Engineer: The target is bacterial ATPase P, possibly a single domain of it: MIQLNIPGNADAVIKNVVFDMNGTIAEDGIITDSVVQLLNELSKKVNIYVITSDTFGTASESVKDLIKCKLYIIKGKNSAEKKKDIVYKLGYSETVVIGNGHNDYAMFKQGFIGIGIMGVEGLSLKAALHCDIIIGKIEDAINLLLKPKRLIATLRY

The starting nanobody, numbered sequentially along its chain, is: QVQLQESGGGLVQPGGSLRLSCSASGSKGVLDLMGWYRQALGKQRELVANIFTSGTINYIDSVKGRFTISRDNAKNMVYLQMNSLKPEDTAVYFCNADESDDTRFDIVYDYWGQGTQVTVSS

Predicted complex (target, then binder):
């Protein structure tokens, strides 16, 4: 777990991090070695969950044996609500959510901290309205959690 | 495939108590997260409480202090002790479980019971 004592905010314990896959941890179906290494470091501190709207696609197979995480596959309509429901059942007040897509907006509203990734696929404006932090590189977002003084400096009053 | 069987629902007066039980069978992996949802007439299904194999527990605010969730990991059983019941607790209560492999990367599958009716009325 990660302890967050943010001046001007309630103290928090982070137990879970939920990532959207495509456009967030994967670019064009590929997860780089640096992201894999950082995610495996993070997995020693928190439970990592990955949510994808796709089936057993190329990105899922490329991480299958490389990253310690649990994969939720979302099918059908109402993907934004389904992502929110997953965050809710995991313990939303102890969960950081990280994503970029339009269908991430509801989980950003639900999670304790939302981190929007403005990377190669961009960050949806609808999703961005509900984020706490926007970061250009996924590695820097993971390092906010591995080096929580950075995160505290951004969120403090 | 996992099959979930609920029991313990019924009719009770306000202030009364009920204990719901759910047994899981047919698991090939770990039922990492088990819990209870409820759906009142005309409303969306909502989480009530859940519990991880680790013993980590989540409750919705409206049931904290009144409901207690517990599980028996060896038997794949989850229980909901419901005390100080209110008419607002009237709903169909569904058992839910997330199954995953205890490996580095696994797919989570979720399963639902058929539900058991809880009715709180004078």
């Amino acid at each position: 777990m990660i302890q967050l004592n943010i001046p001007g905010n309630a103290d928090a314990v982070i137990k879970n991090v939920v990532f959207d896959m495509n456009g967030t941890i994967a670019e064009d179906g590929i997860i780089t070695d640096s992201v894999v290494q950082l995610l495996n470091e993070l997995s020693k501190k928190v439970n990592i969950y990955v949510i994808t709207s796709d089936t057993f696609g190329t990105a899922s197979e490329s991480v299958k044996d490389l990253i310690k995480c649990k994969l939720y596959i979302i099918k059908g309509k109402n993907s934004a609500e389904k992502k929110k429901d997953i965050v809710y059942k995991l313990g939303y007040s102890e969960t950081v959510v990280i994503g970029n897509g339009h269908n991430d907006y509801a989980m950003f509203k639900q999670g304790f901290i939302g981190i929007g990734i403005m990377g190669v696929e961009g960050l949806s404006l609808k999703a961005a309205l509900h984020c706490d932090i926007i970061i250009g590189k996924i590695e820097d977002a993971i390092n906010l959690l591995l080096k929580p003084k950075r995160l505290i400096a951004t969120l403090r009053y | 495939q996992v099959q979930l069987q609920e029991s313990g629902g019924g009719l009770v007066q306000p202030g009364g108590s009920l204990r719901l039980s759910c047994s899981a069978s047919g698991s090939k992996g770990v039922l990492d997260l088990m819990g209870w949802y409820r759906q009142a007439l005309g409303k969306q299904r909502e989480l009530v409480a859940n519990i991880f194999t680790s013993g980590t527990i989540n409750y919705i605010d409206s049931v904290k202090g009144r409901f207690t969730i517990s599980r028996d990991n060896a038997k794949n059983m989850v229980y909901l002790q419901m005390n100080s019941l209110k008419p607002e607790d009237t709903a169909v209560y569904f058992c839910n479980a997330d199954e995953s492999d205890d490996t580095r990367f696994d797919i989570v599958y979720d399963y639902w019971g058929q539900g058991t009716q809880v009715t709180v009325s004078s």

Analyst: All structures and binding effects discussed here come from computation, not measurement.

Engineer: Is binding to the target preserved in the Asn50Met + Asp98Ser variant?

Analyst: No, predicted binding falls sharply. In the starting nanobody, CDR2's Asn50 hydrogen-bonds to the backbone of target Lys89, while CDR3's Asp98 forms a salt bridge with that lysine and a hydrogen bond with target Tyr72. The variant has no reliable pose. Losing both polar anchors is a plausible cause, though their effects can't be separated.

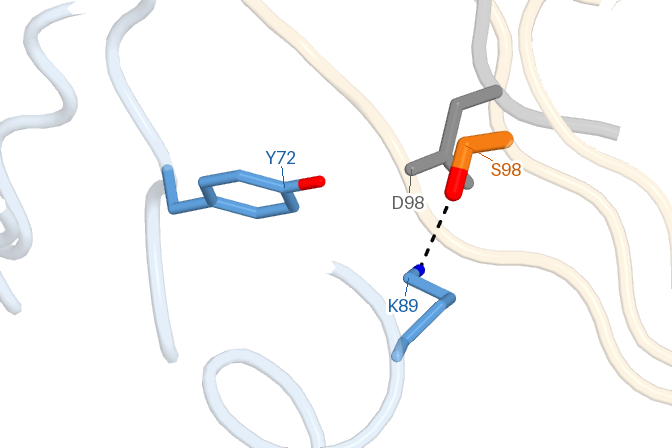
Asp98Ser beside target Tyr72 and Lys89, with the old side chain gray, the new one orange and target residues blue. Only one of the repeated predictions is pictured each time, with dashes for its possible hydrogen bonds; the text counts only contacts that most of the models share.

Engineer: Does Val108Ile improve complementarity at the interface?

Analyst: No, modelled binding is much worse. Val108, in CDR3, rests against target Lys70 and Tyr72 and pairs its backbone with Leu71 in a target strand. Isoleucine gives no trustworthy pose, suggesting little room for an extra carbon.

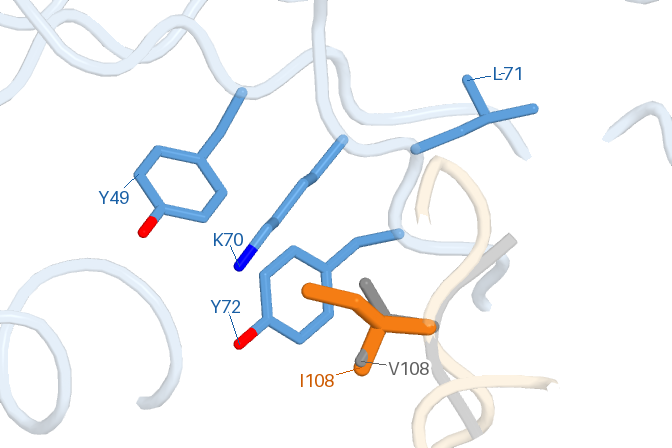
Val108Ile with target Tyr49, Lys70, Leu71 and Tyr72.

Engineer: How would Ser100Asp change the interaction?

Analyst: It is predicted to weaken it greatly. Ser100, in CDR3, hydrogen-bonds to target Lys70. An acid might seem a natural partner for lysine, but no dependable pose emerges to explain the loss.

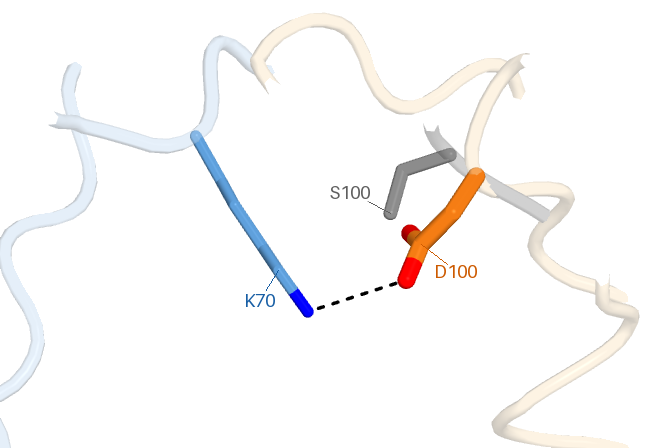
Ser100Asp with target Lys70.

Engineer: Does binding survive Asp32Glu + Arg104Asn?

Analyst: It survives and improves in the prediction, so this design becomes the incumbent. Position 32, in CDR1, only grazes target Lys70 with either acid. In CDR3, Arg104 hydrogen-bonds to target Asn40 and the Leu66 backbone; asparagine gives up both and keeps just the backbone pairing with Cys69. These contacts don't explain the gain, and neither substitution can be credited alone.

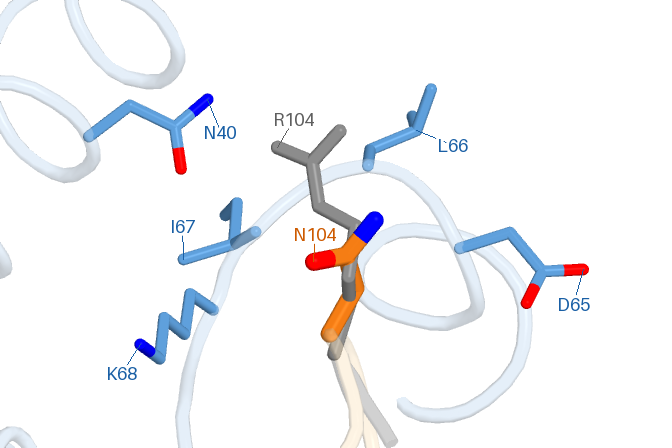
Arg104Asn with target Asn40, Asp65, Leu66, Ile67 and Lys68.

Engineer: On this incumbent, does Val108Ile improve the fit?

Analyst: No, computed binding is again far worse. Isoleucine keeps valine's contacts and adds a backbone bond to target Ile73, but the nanobody shifts. Its framework residues Tyr37 and Arg45 reach target Glu81, Lys84 and Asp85, while its Asn50, Phe52 and Asn104 lose their hold on target Lys89, Leu90 and Cys69, respectively. The larger side chain seems to fit only by displacing the binder.

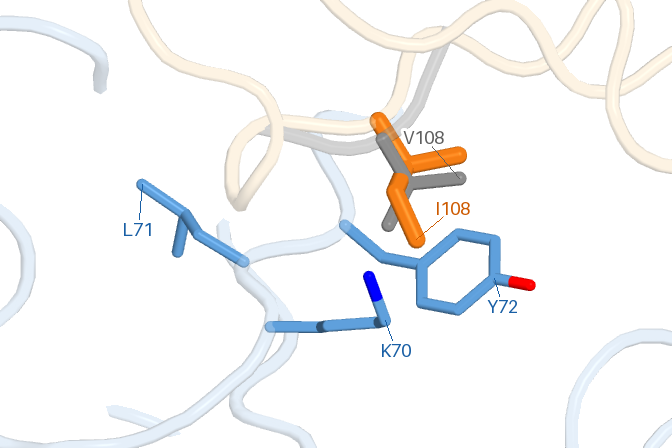
Val108Ile with target Lys70, Leu71 and Tyr72.

Engineer: What would Ser100Asp do in this background?

Analyst: It would weaken predicted binding considerably. Serine here only brushes target Lys70, and aspartate does form a salt bridge with it. However, binder Ile60 leaves target Tyr88, binder Phe105 leaves Val63, and binder Asn104 loses its backbone bond to Cys69. The new ion pair apparently comes at the expense of the wider fit.

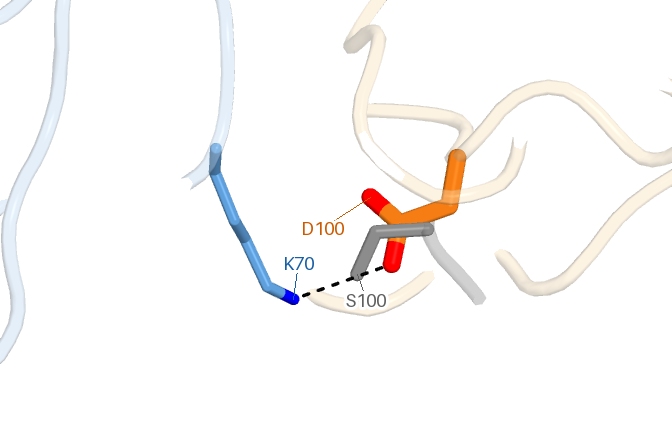
Ser100Asp with target Lys70.

Engineer: Is binding retained with Asp98Phe?

Analyst: No, it is expected to drop steeply, and no convincing pose is found. Phenylalanine can reproduce neither the salt bridge to target Lys89 nor the hydrogen bond to Tyr72. This single substitution supports the idea that the aspartate is an anchor.

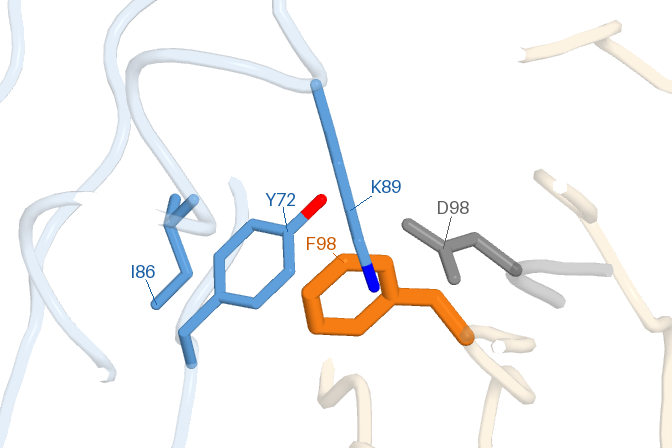
Asp98Phe with target Tyr72, Ile86 and Lys89.

Engineer: Does Phe52Trp + Val108Met make the surfaces more complementary?

Analyst: No, modelled binding worsens markedly. Phe52, in CDR2, lies against target Leu90, whereas tryptophan finds no stable partner. Methionine keeps valine's contacts, but binder Asn104 and Asp106 lose their backbone bonds to target Cys69, and binder Ile107 leaves Leu71. New polar contacts with target Asp85 and Lys89 don't compensate. Either enlargement could be responsible.

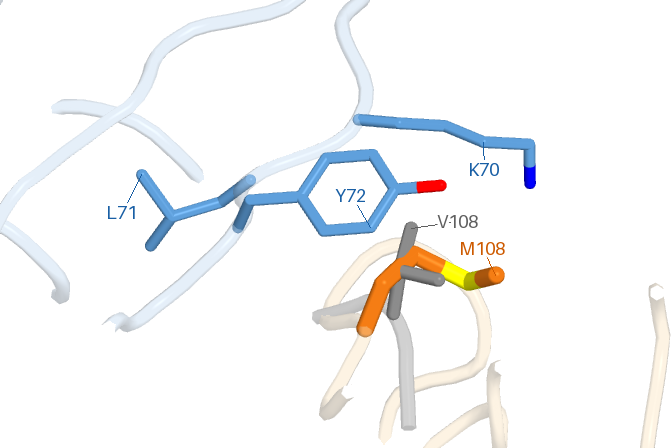
Val108Met with target Lys70, Leu71 and Tyr72.

Engineer: How would Asn50Ile + Asp106Trp affect the interaction?

Analyst: The prediction is a much weaker one, without a credible pose. Isoleucine can't make Asn50's side-chain hydrogen bond to the target Lys89 backbone. Asp106, in CDR3, pairs its backbone with target Cys69 and Leu71, and a bulky ring may disrupt that. The blame can't be divided.

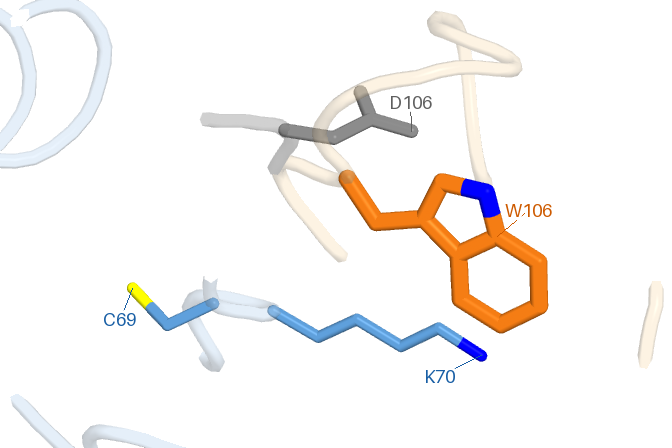
Asp106Trp with target Cys69 and Lys70.

Engineer: Is binding preserved with Asp106Ser alone?

Analyst: Preserved and improved, by prediction, making this the new incumbent. Serine keeps both backbone bonds, to target Cys69 and Leu71. Meanwhile binder Asn104 settles against target Lys68, and binder Phe105 against Cys69. A small, neutral side chain probably lets the loop lie closer.

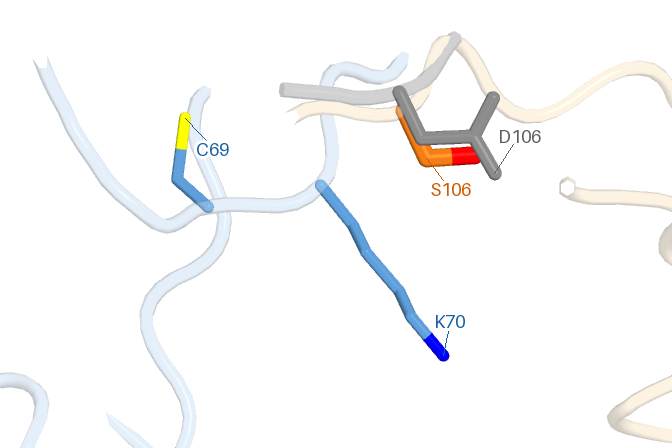
Asp106Ser with target Cys69 and Lys70.

Engineer: Does Gly29Gln + Glu32Phe improve complementarity?

Analyst: Yes, computed binding improves, and both substitutions carry forward. Position 29, in CDR1, has no lasting target contact either way. Glu32, which by now forms a salt bridge with target Lys70, gives way to a ring that packs against that lysine. Lysine's long hydrocarbon stem can suit an aromatic partner, though a contribution from Gln29 can't be excluded.

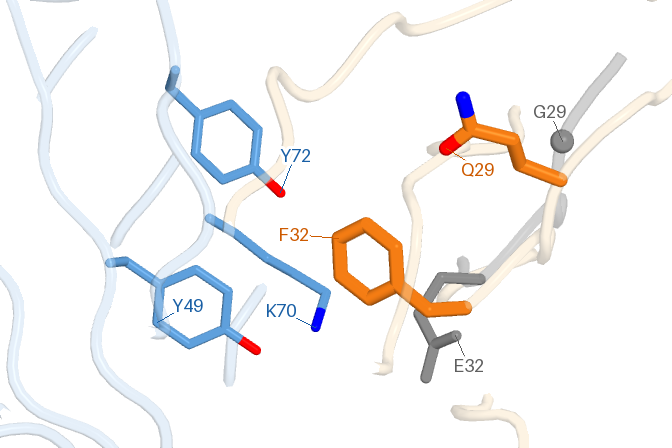
Glu32Phe and Gly29Gln with target Tyr49, Lys70 and Tyr72.

Engineer: How would Phe32Tyr change things?

Analyst: It would weaken modelled binding substantially. Tyrosine still leans on target Lys70 and adds a hydrogen bond to Tyr72, so the contacts don't account for the loss. An added hydrogen bond need not be a net gain, because a hydroxyl must give up water to form it.

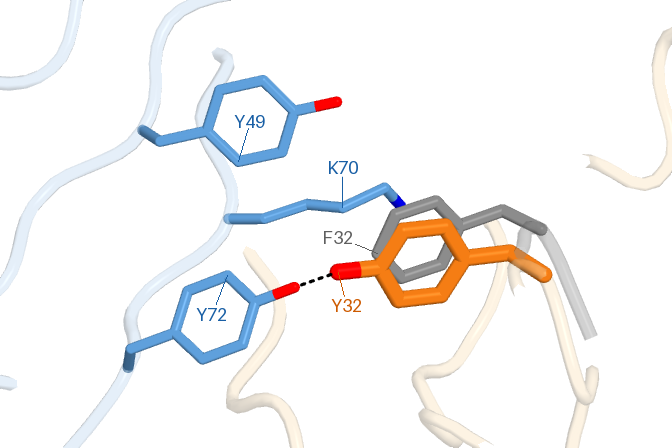
Phe32Tyr with target Tyr49, Lys70 and Tyr72.

Engineer: Does binding hold up in the Leu33Val + Asn58Phe variant?

Analyst: No, predicted binding is reduced. In CDR1, valine touches target Lys89 as leucine does. In CDR2, Asn58 only skims target Lys89, Leu90 and Gly91, while phenylalanine packs against Tyr88 and Tyr92. Binder Tyr37, Asn96 and Asp98 gain contacts with Lys89, but binder Ile107 leaves target Ile73. That loss may outweigh the gains, with neither substitution singled out.

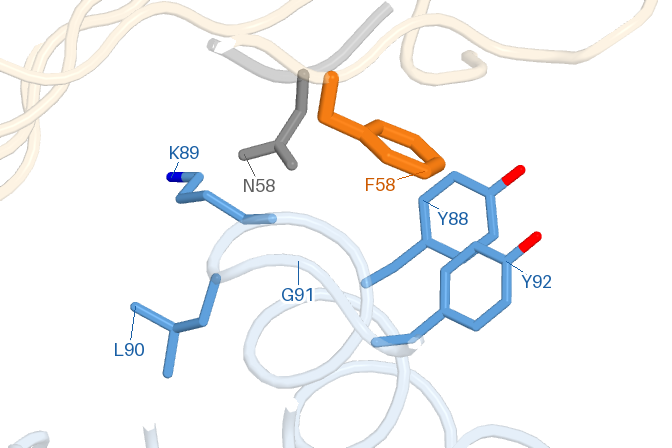
Asn58Phe with target Tyr88, Lys89, Leu90, Gly91 and Tyr92.

Engineer: Does Asp110Glu give a better match to the target?

Analyst: Yes, expected binding improves, and this becomes the incumbent. Asp110, in CDR3, makes no consistent contact, while glutamate forms a salt bridge with target Lys89, presumably because one more methylene brings the charge within reach. Binder Ile107 also gains target Phe56, although binder Phe105 lets go of Leu71.

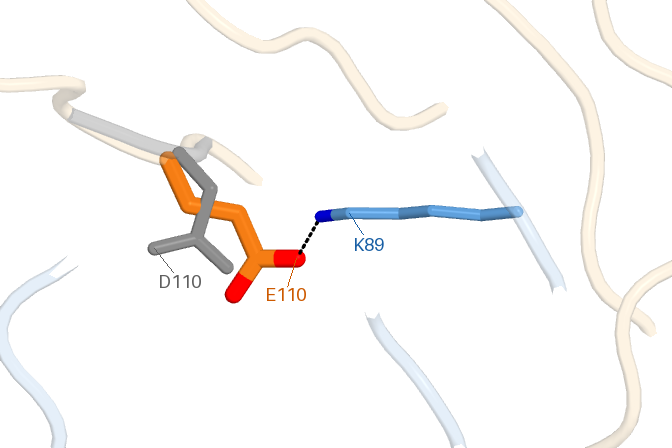
Asp110Glu with target Lys89.

Engineer: How would Val108Glu alter the interaction?

Analyst: It is predicted to weaken it severely. Glutamate keeps the backbone bond to target Leu71 and the contact with Tyr72, but loses valine's packing on Lys70 and Leu71. Binder Asp102 loses its salt bridge to Lys70, and binder Ser100 trades packing on that lysine for a hydrogen bond. Binder Asn104 and Phe105 regain target Cys69 and Leu71, to no net benefit. The site seems to prefer a compact, nonpolar side chain.

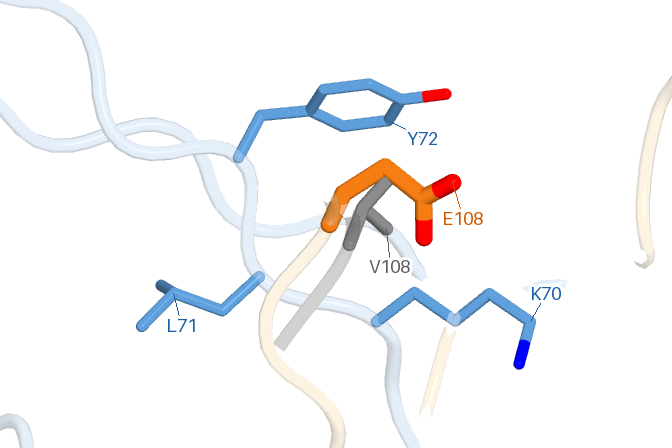
Val108Glu with target Lys70, Leu71 and Tyr72.

Engineer: Is binding preserved with Ser106Ile?

Analyst: No, computed binding is greatly reduced. Isoleucine packs against target Leu71 and keeps that backbone bond, but loses serine's bond to Cys69. Binder Asp102, Phe105 and Ile107 also part from target Lys70, Ser60 and Phe56, respectively. Bulk here probably pries the loop away from the strand.

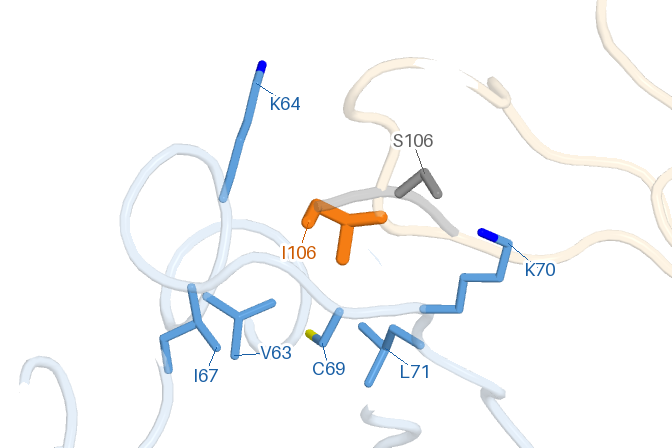
Ser106Ile with target Val63, Lys64, Ile67, Cys69, Lys70 and Leu71.

Engineer: Which design comes out best overall?

Analyst: The one carrying Gly29Gln + Asp32Phe + Arg104Asn + Asp106Ser + Asp110Glu. Its predicted binding is far better than the starting nanobody's, and its interface is modelled with confidence. Its sequence is: QVQLQESGGGLVQPGGSLRLSCSASGSKQVLFLMGWYRQALGKQRELVANIFTSGTINYIDSVKGRFTISRDNAKNMVYLQMNSLKPEDTAVYFCNADESDDTNFSIVYEYWGQGTQVTVSS

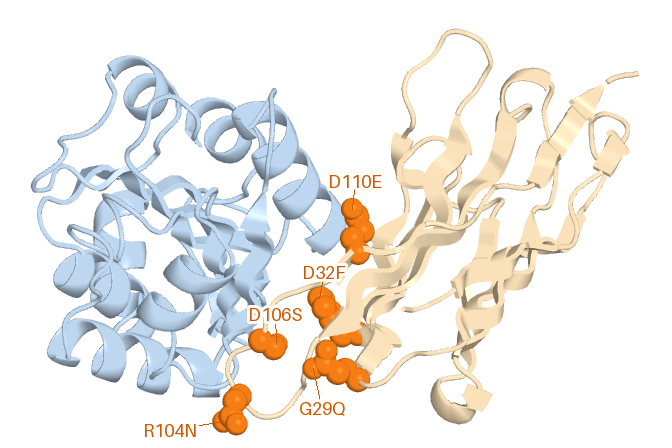
The whole final complex, with the target pale blue, the binder pale orange and side chains that differ from the start as orange spheres.

Engineer: So what does this target want from a binder?

Analyst: The predictions favor a CDR3 whose backbone pairs with the target strand at Cys69 and Leu71, with a small serine at binder position 106 and valine at 108. Hydrophobic side chains lie alongside: binder Phe105 against the target helix around Ser60 and Val63, Ile107 against target Phe56, Leu71 and Ile73, and Tyr109 against Phe56.

Two target lysines organize the rest. Lys89 takes salt bridges from binder Asp98 and the longer Glu110, a backbone hydrogen bond from Asn50, and packing from Leu33 and Leu47. Next to it, target Tyr88 and Leu90 meet the binder's nonpolar Ile60 and Phe52. Lys70 is favorably surrounded by binder Phe32, Ser100 and Val108, with Asp102 supplying the opposite charge.

The predictions disfavor enlarging or charging binder position 108, adding bulk at 106, replacing Asp98, putting aspartate at 100 or adding a hydroxyl to Phe32. A new local contact is usually a poor trade when it loosens the strand pairing or the packing around it.